A phenylalanine set among methionines on a helix marks this site on a flavodoxin domain-containing protein from Blautia. Charged residues and loops border the greasy patch around it. The binder was a nanobody, numbered sequentially along its chain, as was the target. All complexes were modelled, and the binding outcomes drawn from them are predictions, not measurements.

Target sequence, possibly one domain of the protein: MREVIIYCSKTGFTKRYAQWLQESLGCSCIPWEEVQTVDLGSYDTVIFASWIHAGKIQQLPWFLSQSLKAATKIVLVTGAAPPDNEETRRTLEANFKDCRQEEYKVFYLQSGLCYEKMGWKDRLMMKVFSKMLDRMKEKDGTKKEMAGLVKNSFDYSKRENLQPVIEYAERHCR

Starting nanobody: QVQLVETGGGLVQPGGSLRLSCTASGFTLNRGIMTWYRQAPGKQRELVAVIGILISYSNYTDSVRGRFTISRDNTKNMVYLQMNSLKPEDTAVYYCNVGENPSWGQGTQVTVSS

Backbone model:
Amino acid sequence: MREVIIYCSKTGFTKRYAQWLQESLGCSCIPWEEVQTVDLGSYDTVIFASWIHAGKIQQLPWFLSQSLKAATKIVLVTGAAPPDNEETRRTLEANFKDCRQEEYKVFYLQSGLCYEKMGWKDRLMMKVFSKMLDRMKEKDGTKKEMAGLVKNSFDYSKRENLQPVIEYAERHCR
Amino acid sequence: QVQLVETGGGLVQPGGSLRLSCTASGFTLNRGIMTWYRQAPGKQRELVAVIGILISYSNYTDSVRGRFTISRDNTKNMVYLQMNSLKPEDTAVYYCNVGENPSWGQGTQVTVSS
């Protein structure tokens, strides 16, 4: 069985996950920018790893438009939000609304924020967001976990988060 | 200039449900943050729910957590507030906003009464 990982990354979190997965699976790992040098039709499993920006999984429309022969198609989505937050689930559903979702296996992997690598527009939006989260009225002030977290850069990426992906890929690739 | 139009309010019995909609036009750089506020008679406007776009994350004031759901449709520039298990204390005029836009819409009245 031949496997390939294609990753789209801007701040490095998605690349790190892709490299960790490559180490575990022992397969080809190609940045999205070089994907045109690869015959995707020759692979049995294609893994597309990308990140959420402004509610959109980057380069997902490209991936969904490919007519792949692969029996197994996996999408790894990275984002700063916790996986158990309702909006995380809704964002994933929205990105796949117009396709046959059973054709793709989707995993969400929490990443982080790196303010040092953000453009000024994104930093401004994050400051407004943090301010709004601080203003939420809660009967127990200790429930402002995310409001505190987004004030600074953080990294919640972990190799262990890939365990379900590895198990799925090994089960469906042999 | 951001213009905000709220719809979907009405009179419901305790335990009922309503879905509010907000259309926003004339967006600014901070349109990536959408909020719902409410203002009961004689009270100040309070933040009820927030949804961010850069981090796909939503949060709620404790009095509505588990009962209200904020969501957005980025392709239509719309935000929604699904309100379930409504209580008389939820009676208020509800307003949406984008970022820290100083202009408010007319709001939509929600009345929860038997």
């Amino acid at each position: 069985m031949r496997e390939v990982i294609i990753y789209c990354s801007k701040t490095g979190f998605t690349k790190r996950y892709a490299q960790w997965l490559q180490e575990s699976l022992g397969c080809s790992c190609i940045p999205w920018e070089e994907v045109q040098t690869v015959d995707l039709g020759s692979y049995d499993t294609v893994i597309f790893a990308s990140w959420i920006h402004a509610g959109k999984i980057q380069q997902l429309p490209w991936f969904l438009s490919q007519s792949l022969k692969a029996a197994t198609k996996i999408v790894l989505v990275t984002g700063a939000a916790p996986p158990d937050n309702e909006e995380t689930r809704r964002t994933l559903e929205a990105n796949f609304k117009d396709c046959r979702q059973e054709e793709y296996k989707v995993f969400y992997l929490q990443s982080g924020l790196c303010y040092e690598k953000m453009g000024w527009k994104d930093r401004l939006m994050m400051k407004v967001f943090s301010k709004m989260l601080d203003r939420m009225k809660e009967k127990d002030g200790t429930k402002k976990e995310m409001a505190g977290l987004v004030k600074n850069s953080f990294d919640y990426s972990k190799r262990e988060n890939l365990q379900p992906v590895i198990e799925y890929a090994e089960r469906h690739c042999r | 200039q951001v213009q905000l139009v709220e719809t979907g309010g009405g009179l419901v019995q305790p335990g009922g449900s309503l879905r509010l909609s907000c259309t926003a036009s004339g967006f600014t750089l901070n349109r990536g943050i959408m909020t719902w506020y409410r203002q009961a008679p004689g009270k100040q406007r309070e933040l009820v729910a927030v949804i961010g776009i850069l981090i796909s994350y939503s949060n709620y004031t404790d009095s509505v957590r588990g009962r209200f759901t904020i969501s957005r449709d980025n392709t239509k520039n719309m935000v929604y507030l699904q309100m379930n298990s409504l209580k008389p204390e939820d009676t208020a005029v509800y307003y949406c906003n984008v970022g820290e836009n100083p202009s408010w819409g007319q709001g939509t009245q929600v009345t929860v009464s038997s």

In the starting model, the binder's CDR1 and CDR2 met target Phe129, while its framework reached target Arg135 and the loop beyond. Each trial mutated the template, meaning the best design up to that point.

## Trial 1: L54H+I55F

In CDR2, Leu54 lay against target Asp122, Met125 and Met126, and Ile55 against target Ala80, Ala81, Leu113, Met126 and Met146. With both replaced, the modelled interface deteriorated sharply. The new residues kept those partners, with binder His54 adding target His53 and binder Phe55 adding target Phe129, Val150 and Phe154. The rings may have crowded the site, but neither can be blamed separately.

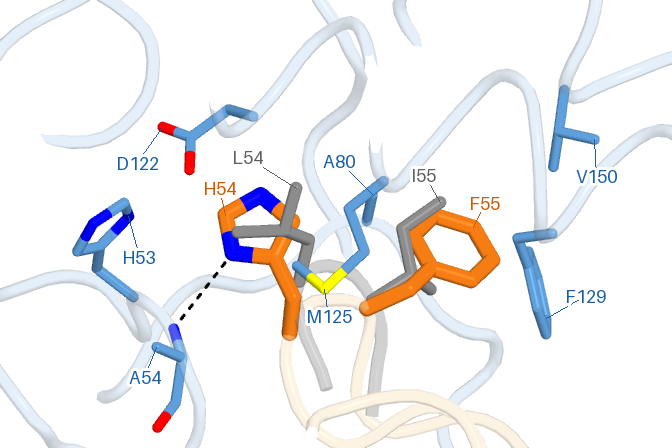
L54H+I55F near target His53, Met125 and Phe129, with old side chains gray, new ones orange and target residues blue. Here and below, any dashes link polar atoms that lie close in one sampled model; the discussion ignores those that don't recur across predictions.

## Trial 2: L29F+I53R

Leu29 in CDR1 had no steady target contact, while Ile53 in CDR2 touched target Ala54 and made a backbone hydrogen bond with target Gly55. The pair was predicted to destabilize the complex severely. No reliable binding pose emerged, leaving the cause unresolved.

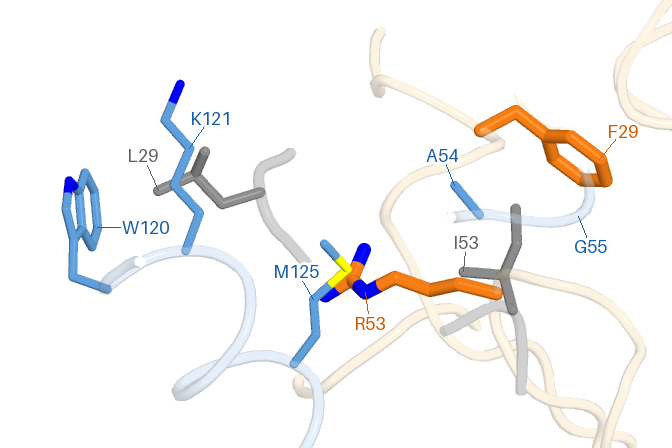
L29F+I53R overlaid on the template's pose, near target Ala54, Gly55 and Met125.

## Trial 3: T35S

Thr35 in CDR1 rested on target Met132. Removing its methyl group left the modelled interface essentially unchanged. Serine only grazed the methionine, suggesting that this contact contributed little. The template kept threonine.

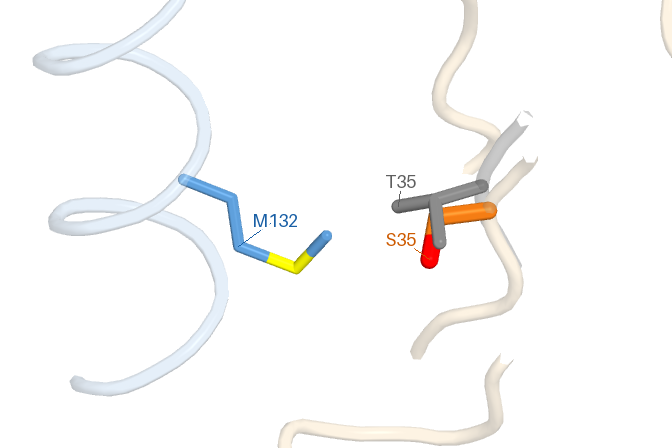
T35S beside target Met132.

## Trial 4: I53S

Binder Ile53, which met the target loop at Ala54 and Gly55, became serine. The modelled interface improved, and this design became the template. Ser53 only brushed target Ala54, Gly55 and Met125, so added contact does not explain the gain. A small polar residue may have let CDR2 settle more comfortably.

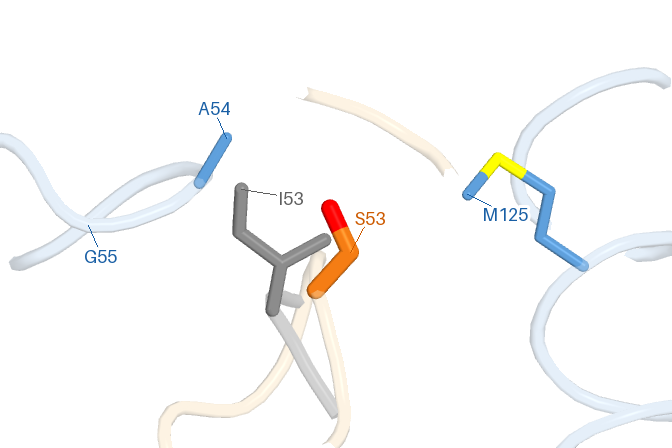
I53S beside target Ala54, Gly55 and Met125.

## Trial 5: E100D

Glu100 in CDR3 touched target Val128 and formed a salt bridge with target Lys131. Shortening it made no appreciable difference to predicted stability. Aspartate gave up the valine contact but kept the salt bridge, so either acid apparently could reach the lysine. The template was retained.

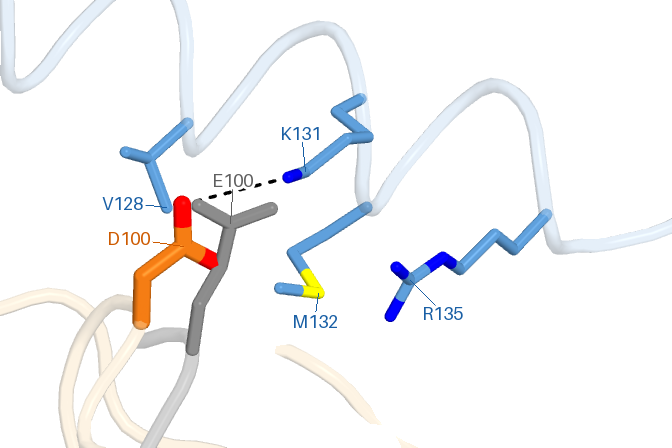
E100D near target Val128, Lys131 and Arg135.

## Trial 6: R31F

Arg31 in CDR1 formed a salt bridge with target Asp122. Phenylalanine here was predicted to destabilize the complex, and was not kept. The ring lay on target Met125, but that nonpolar contact probably could not repay the lost charge pairing.

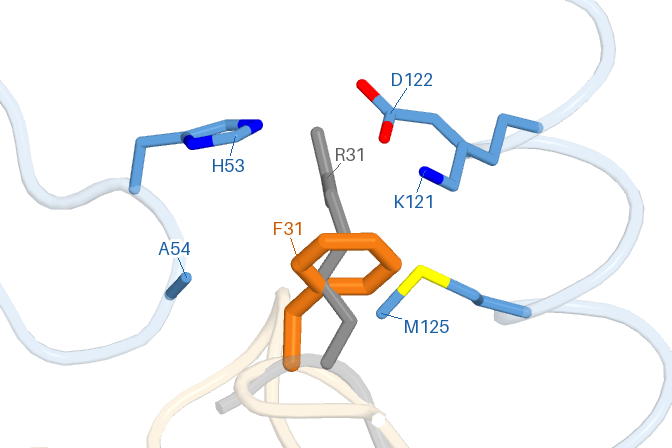
R31F near target Asp122 and Met125.

## Trial 7: G52N

Gly52 in CDR2 made only glancing contact with target Phe129. Asparagine was predicted to stabilize the complex and entered the template. It packed against target Met125 and Phe129, while binder Leu54 gained a backbone hydrogen bond with target Ala54, and binder Ser58 a hydrogen bond to target Asn85. A modest side chain seems to have filled a gap and repositioned the loop, although binder Ile55 left target Ala80 and Ala81.

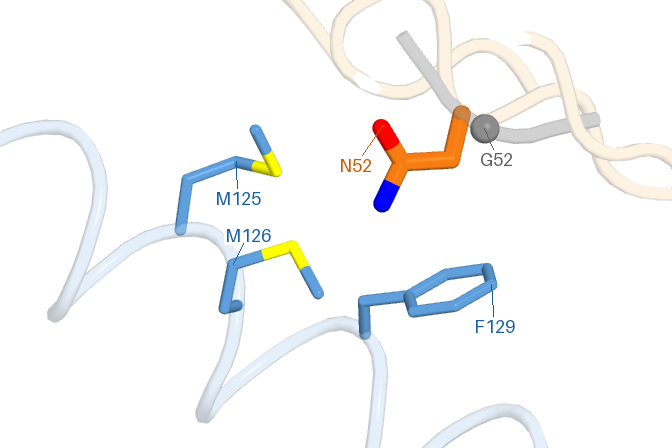
G52N beside target Met125, Met126 and Phe129.

## Trial 8: R31F+L54A

Binder Arg31 now engaged target His53 as well as Asp122. Binder Leu54, backbone-bonded to target Ala54, covered target Asp122, Met125 and Met126. When both were mutated, the modelled interface deteriorated, so the template stood. Phe31 found no steady partner, and the new alanine barely reached target Ile52 and Ala54. Lost polar bonds and lost packing could each have contributed.

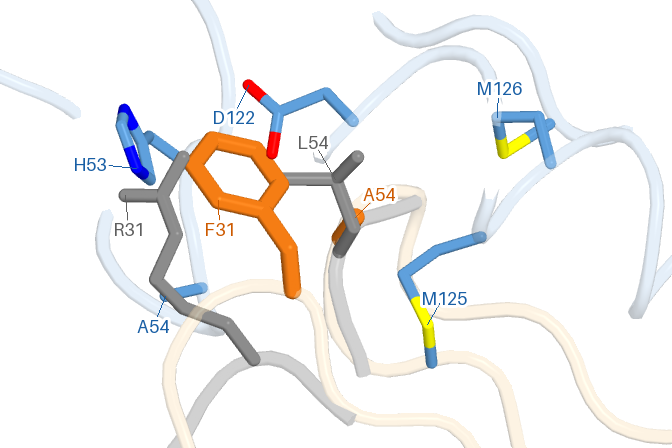
R31F+L54A near target His53, Asp122, Met125 and Met126.

## Trial 9: I33V+E100D

Ile33 in CDR1 spanned target Met125, Val128, Phe129 and Met132, while Glu100 in CDR3 now lay on Val128 and Met132 without a salt bridge. Shortening both improved the modelled interface, and both were carried forward. Val33 released Met132 but kept its other partners, and Asp100 touched Met132 and paired with target Lys131 and Arg135. Binder Phe27 also reached target Met125, and binder Ile55 reached target Phe129. The shorter residues may have seated the helix better. E100D alone had been neutral, but on a different template, so the credit cannot be divided.

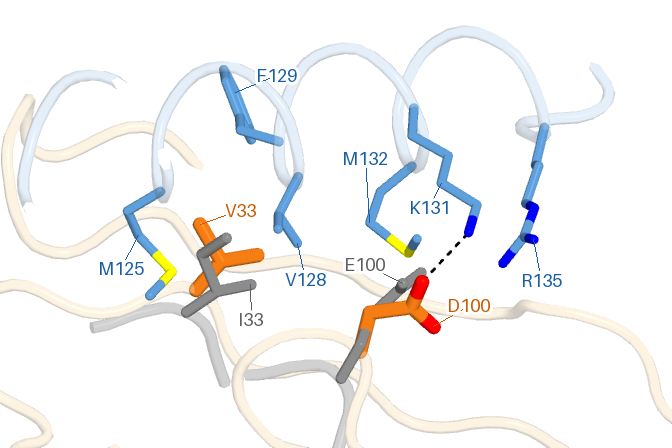
I33V+E100D along target Met125, Phe129, Lys131 and Arg135.

## Trial 10: L54T

Binder Leu54 packed on target Asp122 and Met126 and bonded through its backbone to target Ala54. Threonine was predicted to destabilize the complex, and leucine stayed. The backbone bond survived, but the side-chain packing vanished, and neighbouring Ile55 also lost target Met126. This position appears to need leucine's nonpolar reach.

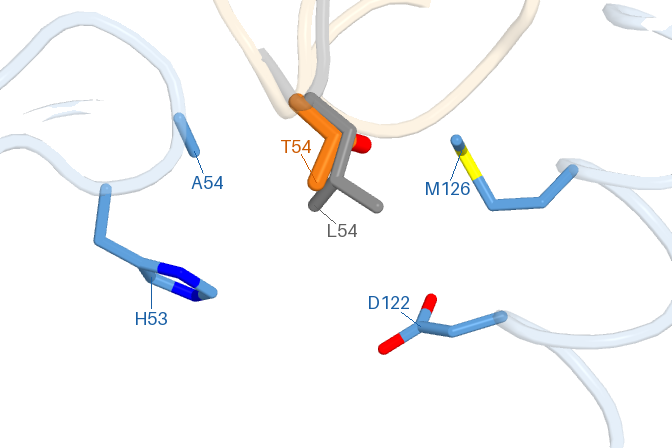
L54T near target Ala54, Asp122 and Met126.

## Trial 11: Y57M

Tyr57 in CDR2 sat among target Ala81, Pro82, Asn85, Phe129 and Met146. The modelled interface deteriorated with methionine, leaving the template in place. Met57 added target Ala80 and Val150 but lost Asn85, and binder Ser56 lost its backbone-to-backbone bond with target Thr88. A rigid ring probably braced this stretch better than a flexible chain.

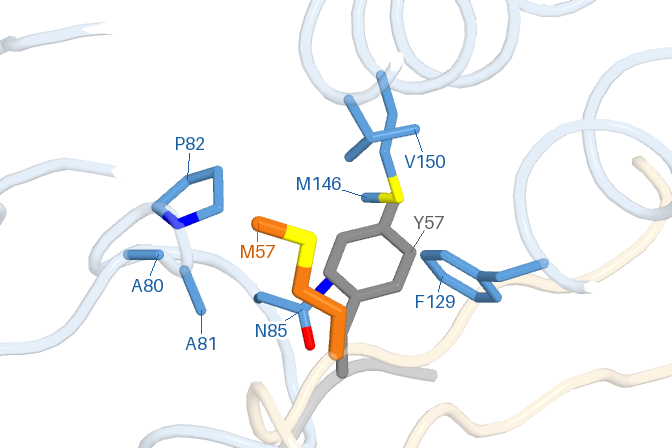
Y57M among target Pro82, Asn85, Phe129 and Met146.

## Trial 12: N52R

Asn52 in CDR2 rested on target Phe129. Arginine was predicted to destabilize the complex greatly and was discarded. The model gave no dependable pose. Space that accepted a compact, neutral amide plausibly could not hold a long, charged side chain.

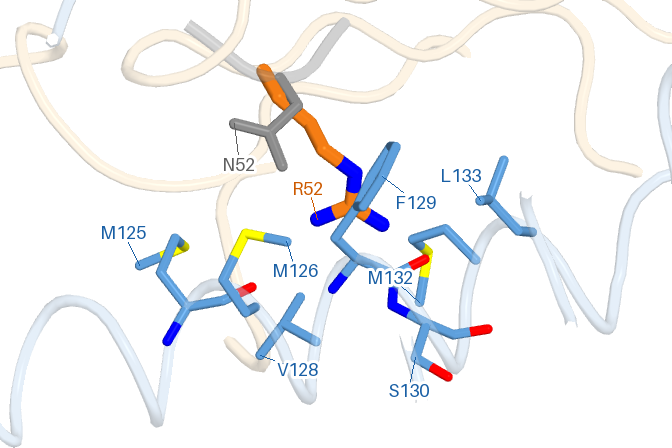
N52R overlaid on the template's pose, near target Met125, Met126 and Phe129.

## Trial 13: V50T

Val50 in CDR2 packed against target Phe129, Met132 and Met136. Exchanging a methyl for a hydroxyl made the modelled interface deteriorate, so valine remained. Threonine only skimmed those residues and target Leu133, and binder Tyr37 lost its hydrogen bond to target Arg135. Since the shape hardly changed, polarity against a greasy surface was the likely cost.

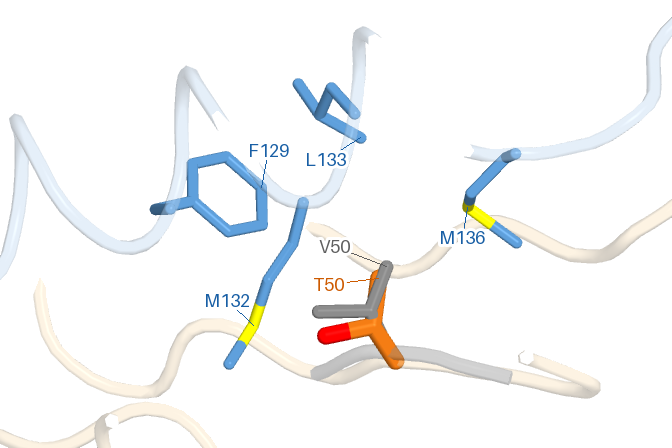
V50T facing target Phe129, Met132, Leu133 and Met136.

## Trial 14: V33M

Val33 in CDR1 touched target Met125, Val128 and Phe129. Lengthening it to methionine was predicted to destabilize the complex, and the template was unchanged. Met33 traded Met125 for target Met132, binder Asp100 lost its salt bridge to target Lys131, and binder Phe27 and Ile55 lost the contacts gained in trial 9. Extra length here may have pushed the helix out of its preferred position.

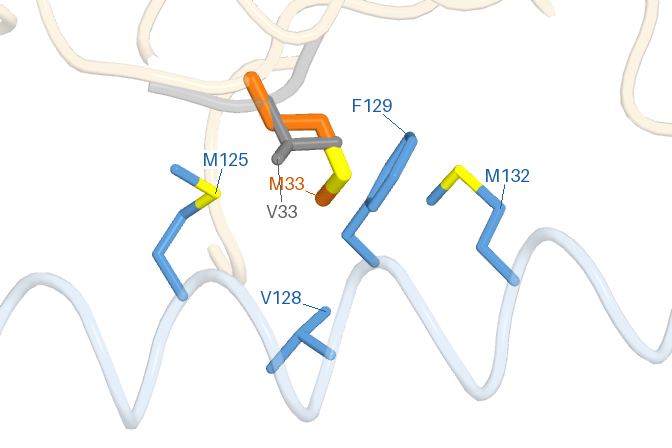
V33M against target Met125, Val128, Phe129 and Met132.

## Trial 15: F27A+V50W

Phe27 in CDR1 touched target Met125, and Val50 in CDR2 covered target Phe129, Met132 and Met136. The modelled interface deteriorated under this pair, and neither was kept. Ala27 had no steady contact. Trp50 extended to target Leu133 and Thr142, but hydrogen bonds from binder Arg31 to target His53 and from binder Tyr37 to target Arg135 disappeared. Tryptophan may have wedged the surfaces apart, though the loss of Phe27 could also account for the decline.

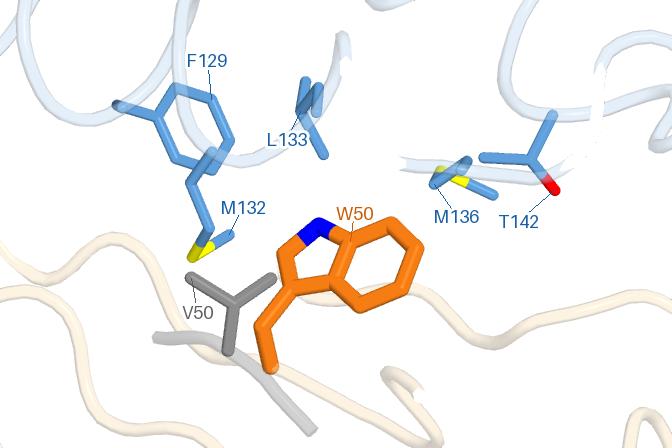
V50W near target Phe129, Met132, Met136 and Thr142.

## Trial 16: N52V+S58Y

In CDR2, Asn52 touched target Phe129, and Ser58 hydrogen-bonded with target Asn85 and the backbone of target Glu87. Together the mutations were predicted to destabilize the complex heavily, and were dropped. No trustworthy pose was found. Branching at position 52 or bulk at 58 might have distorted the loop, but the two were not tested apart.

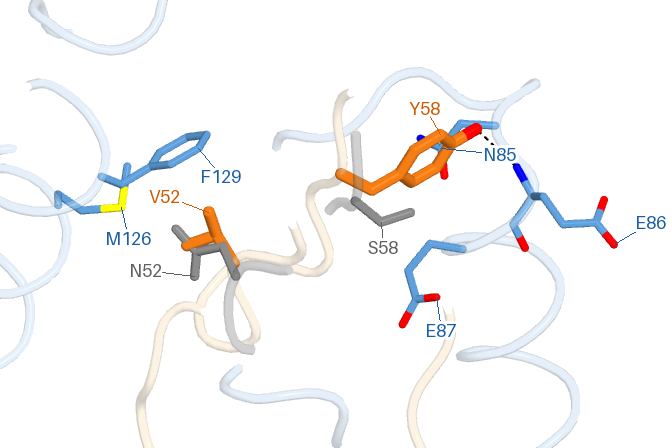
N52V+S58Y near target Asn85, Glu87 and Phe129.

## Trial 17: L54N+G99S

Leu54 in CDR2 still met target Ala54, Asp122 and Met126, while Gly99 in CDR3 grazed target Met125 and Val128. The modelled interface deteriorated drastically, with no convincing pose, and the template stood. Losing leucine's nonpolar packing would fit the threonine result, but serine may also have been cramped at position 99.

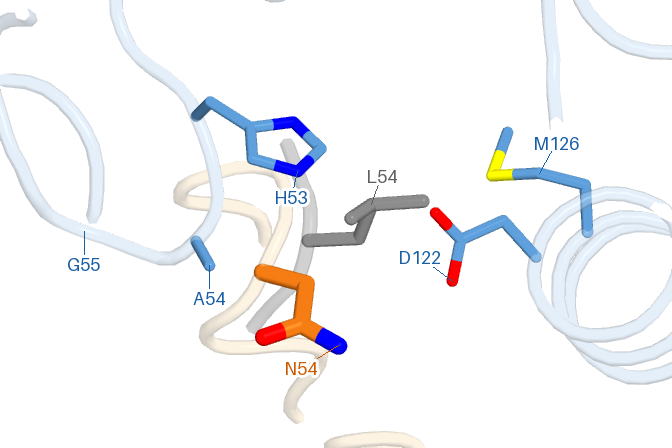
L54N overlaid on the template's pose, near target Ala54, Asp122 and Met126.

## The resulting design

The best design came from trial 9 and carried I33V+G52N+I53S+E100D. Its interface was modelled with confidence, and it was predicted to form a far more stable complex than the starting nanobody.

Final nanobody: QVQLVETGGGLVQPGGSLRLSCTASGFTLNRGVMTWYRQAPGKQRELVAVINSLISYSNYTDSVRGRFTISRDNTKNMVYLQMNSLKPEDTAVYYCNVGDNPSWGQGTQVTVSS

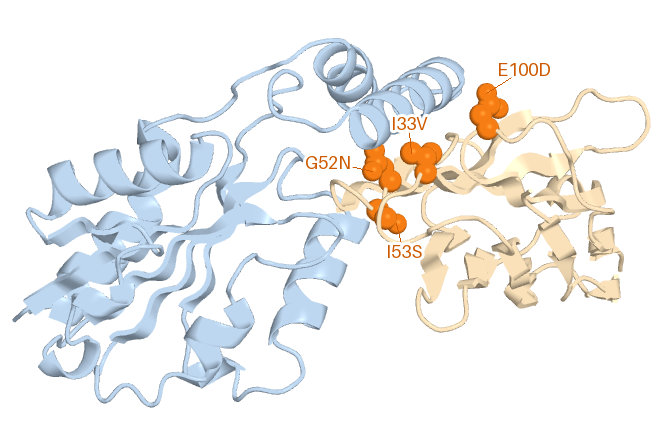
The final complex, with the target pale blue, the binder pale orange and the mutated side chains as orange spheres.

## What this target wants

The predictions favor a close nonpolar fit around target Phe129 and the neighbouring methionines. On the binder, that meant compact valines at 33 and 50, leucine at 54 against target Met126, and an aromatic ring at 57. Ile55 and Phe27 added packing, though neither was tested alone. Position 52 did best with a modest, neutral asparagine, and position 53 preferred serine to isoleucine.

At the rim, the models favor complementary charges: binder Arg31 opposite target Asp122, and an acid at binder position 100 near target Lys131 and Arg135. Binder Ser56 and Ser58 hydrogen-bonded to the target between Asn85 and Thr91, and framework Tyr37, Thr61 and Asp62 did so between Arg135 and Lys139, although the individual worth of these bonds was not established.

The predictions argue against a long charged residue at binder position 52, polarity at 50, a short polar residue at 54, extra length at 33, and giving up Arg31 or Tyr57. Variants with larger rings at 50 or 55, each paired with another mutation, touched more of the target yet fared worse, so a broader footprint was no guarantee of stronger predicted binding.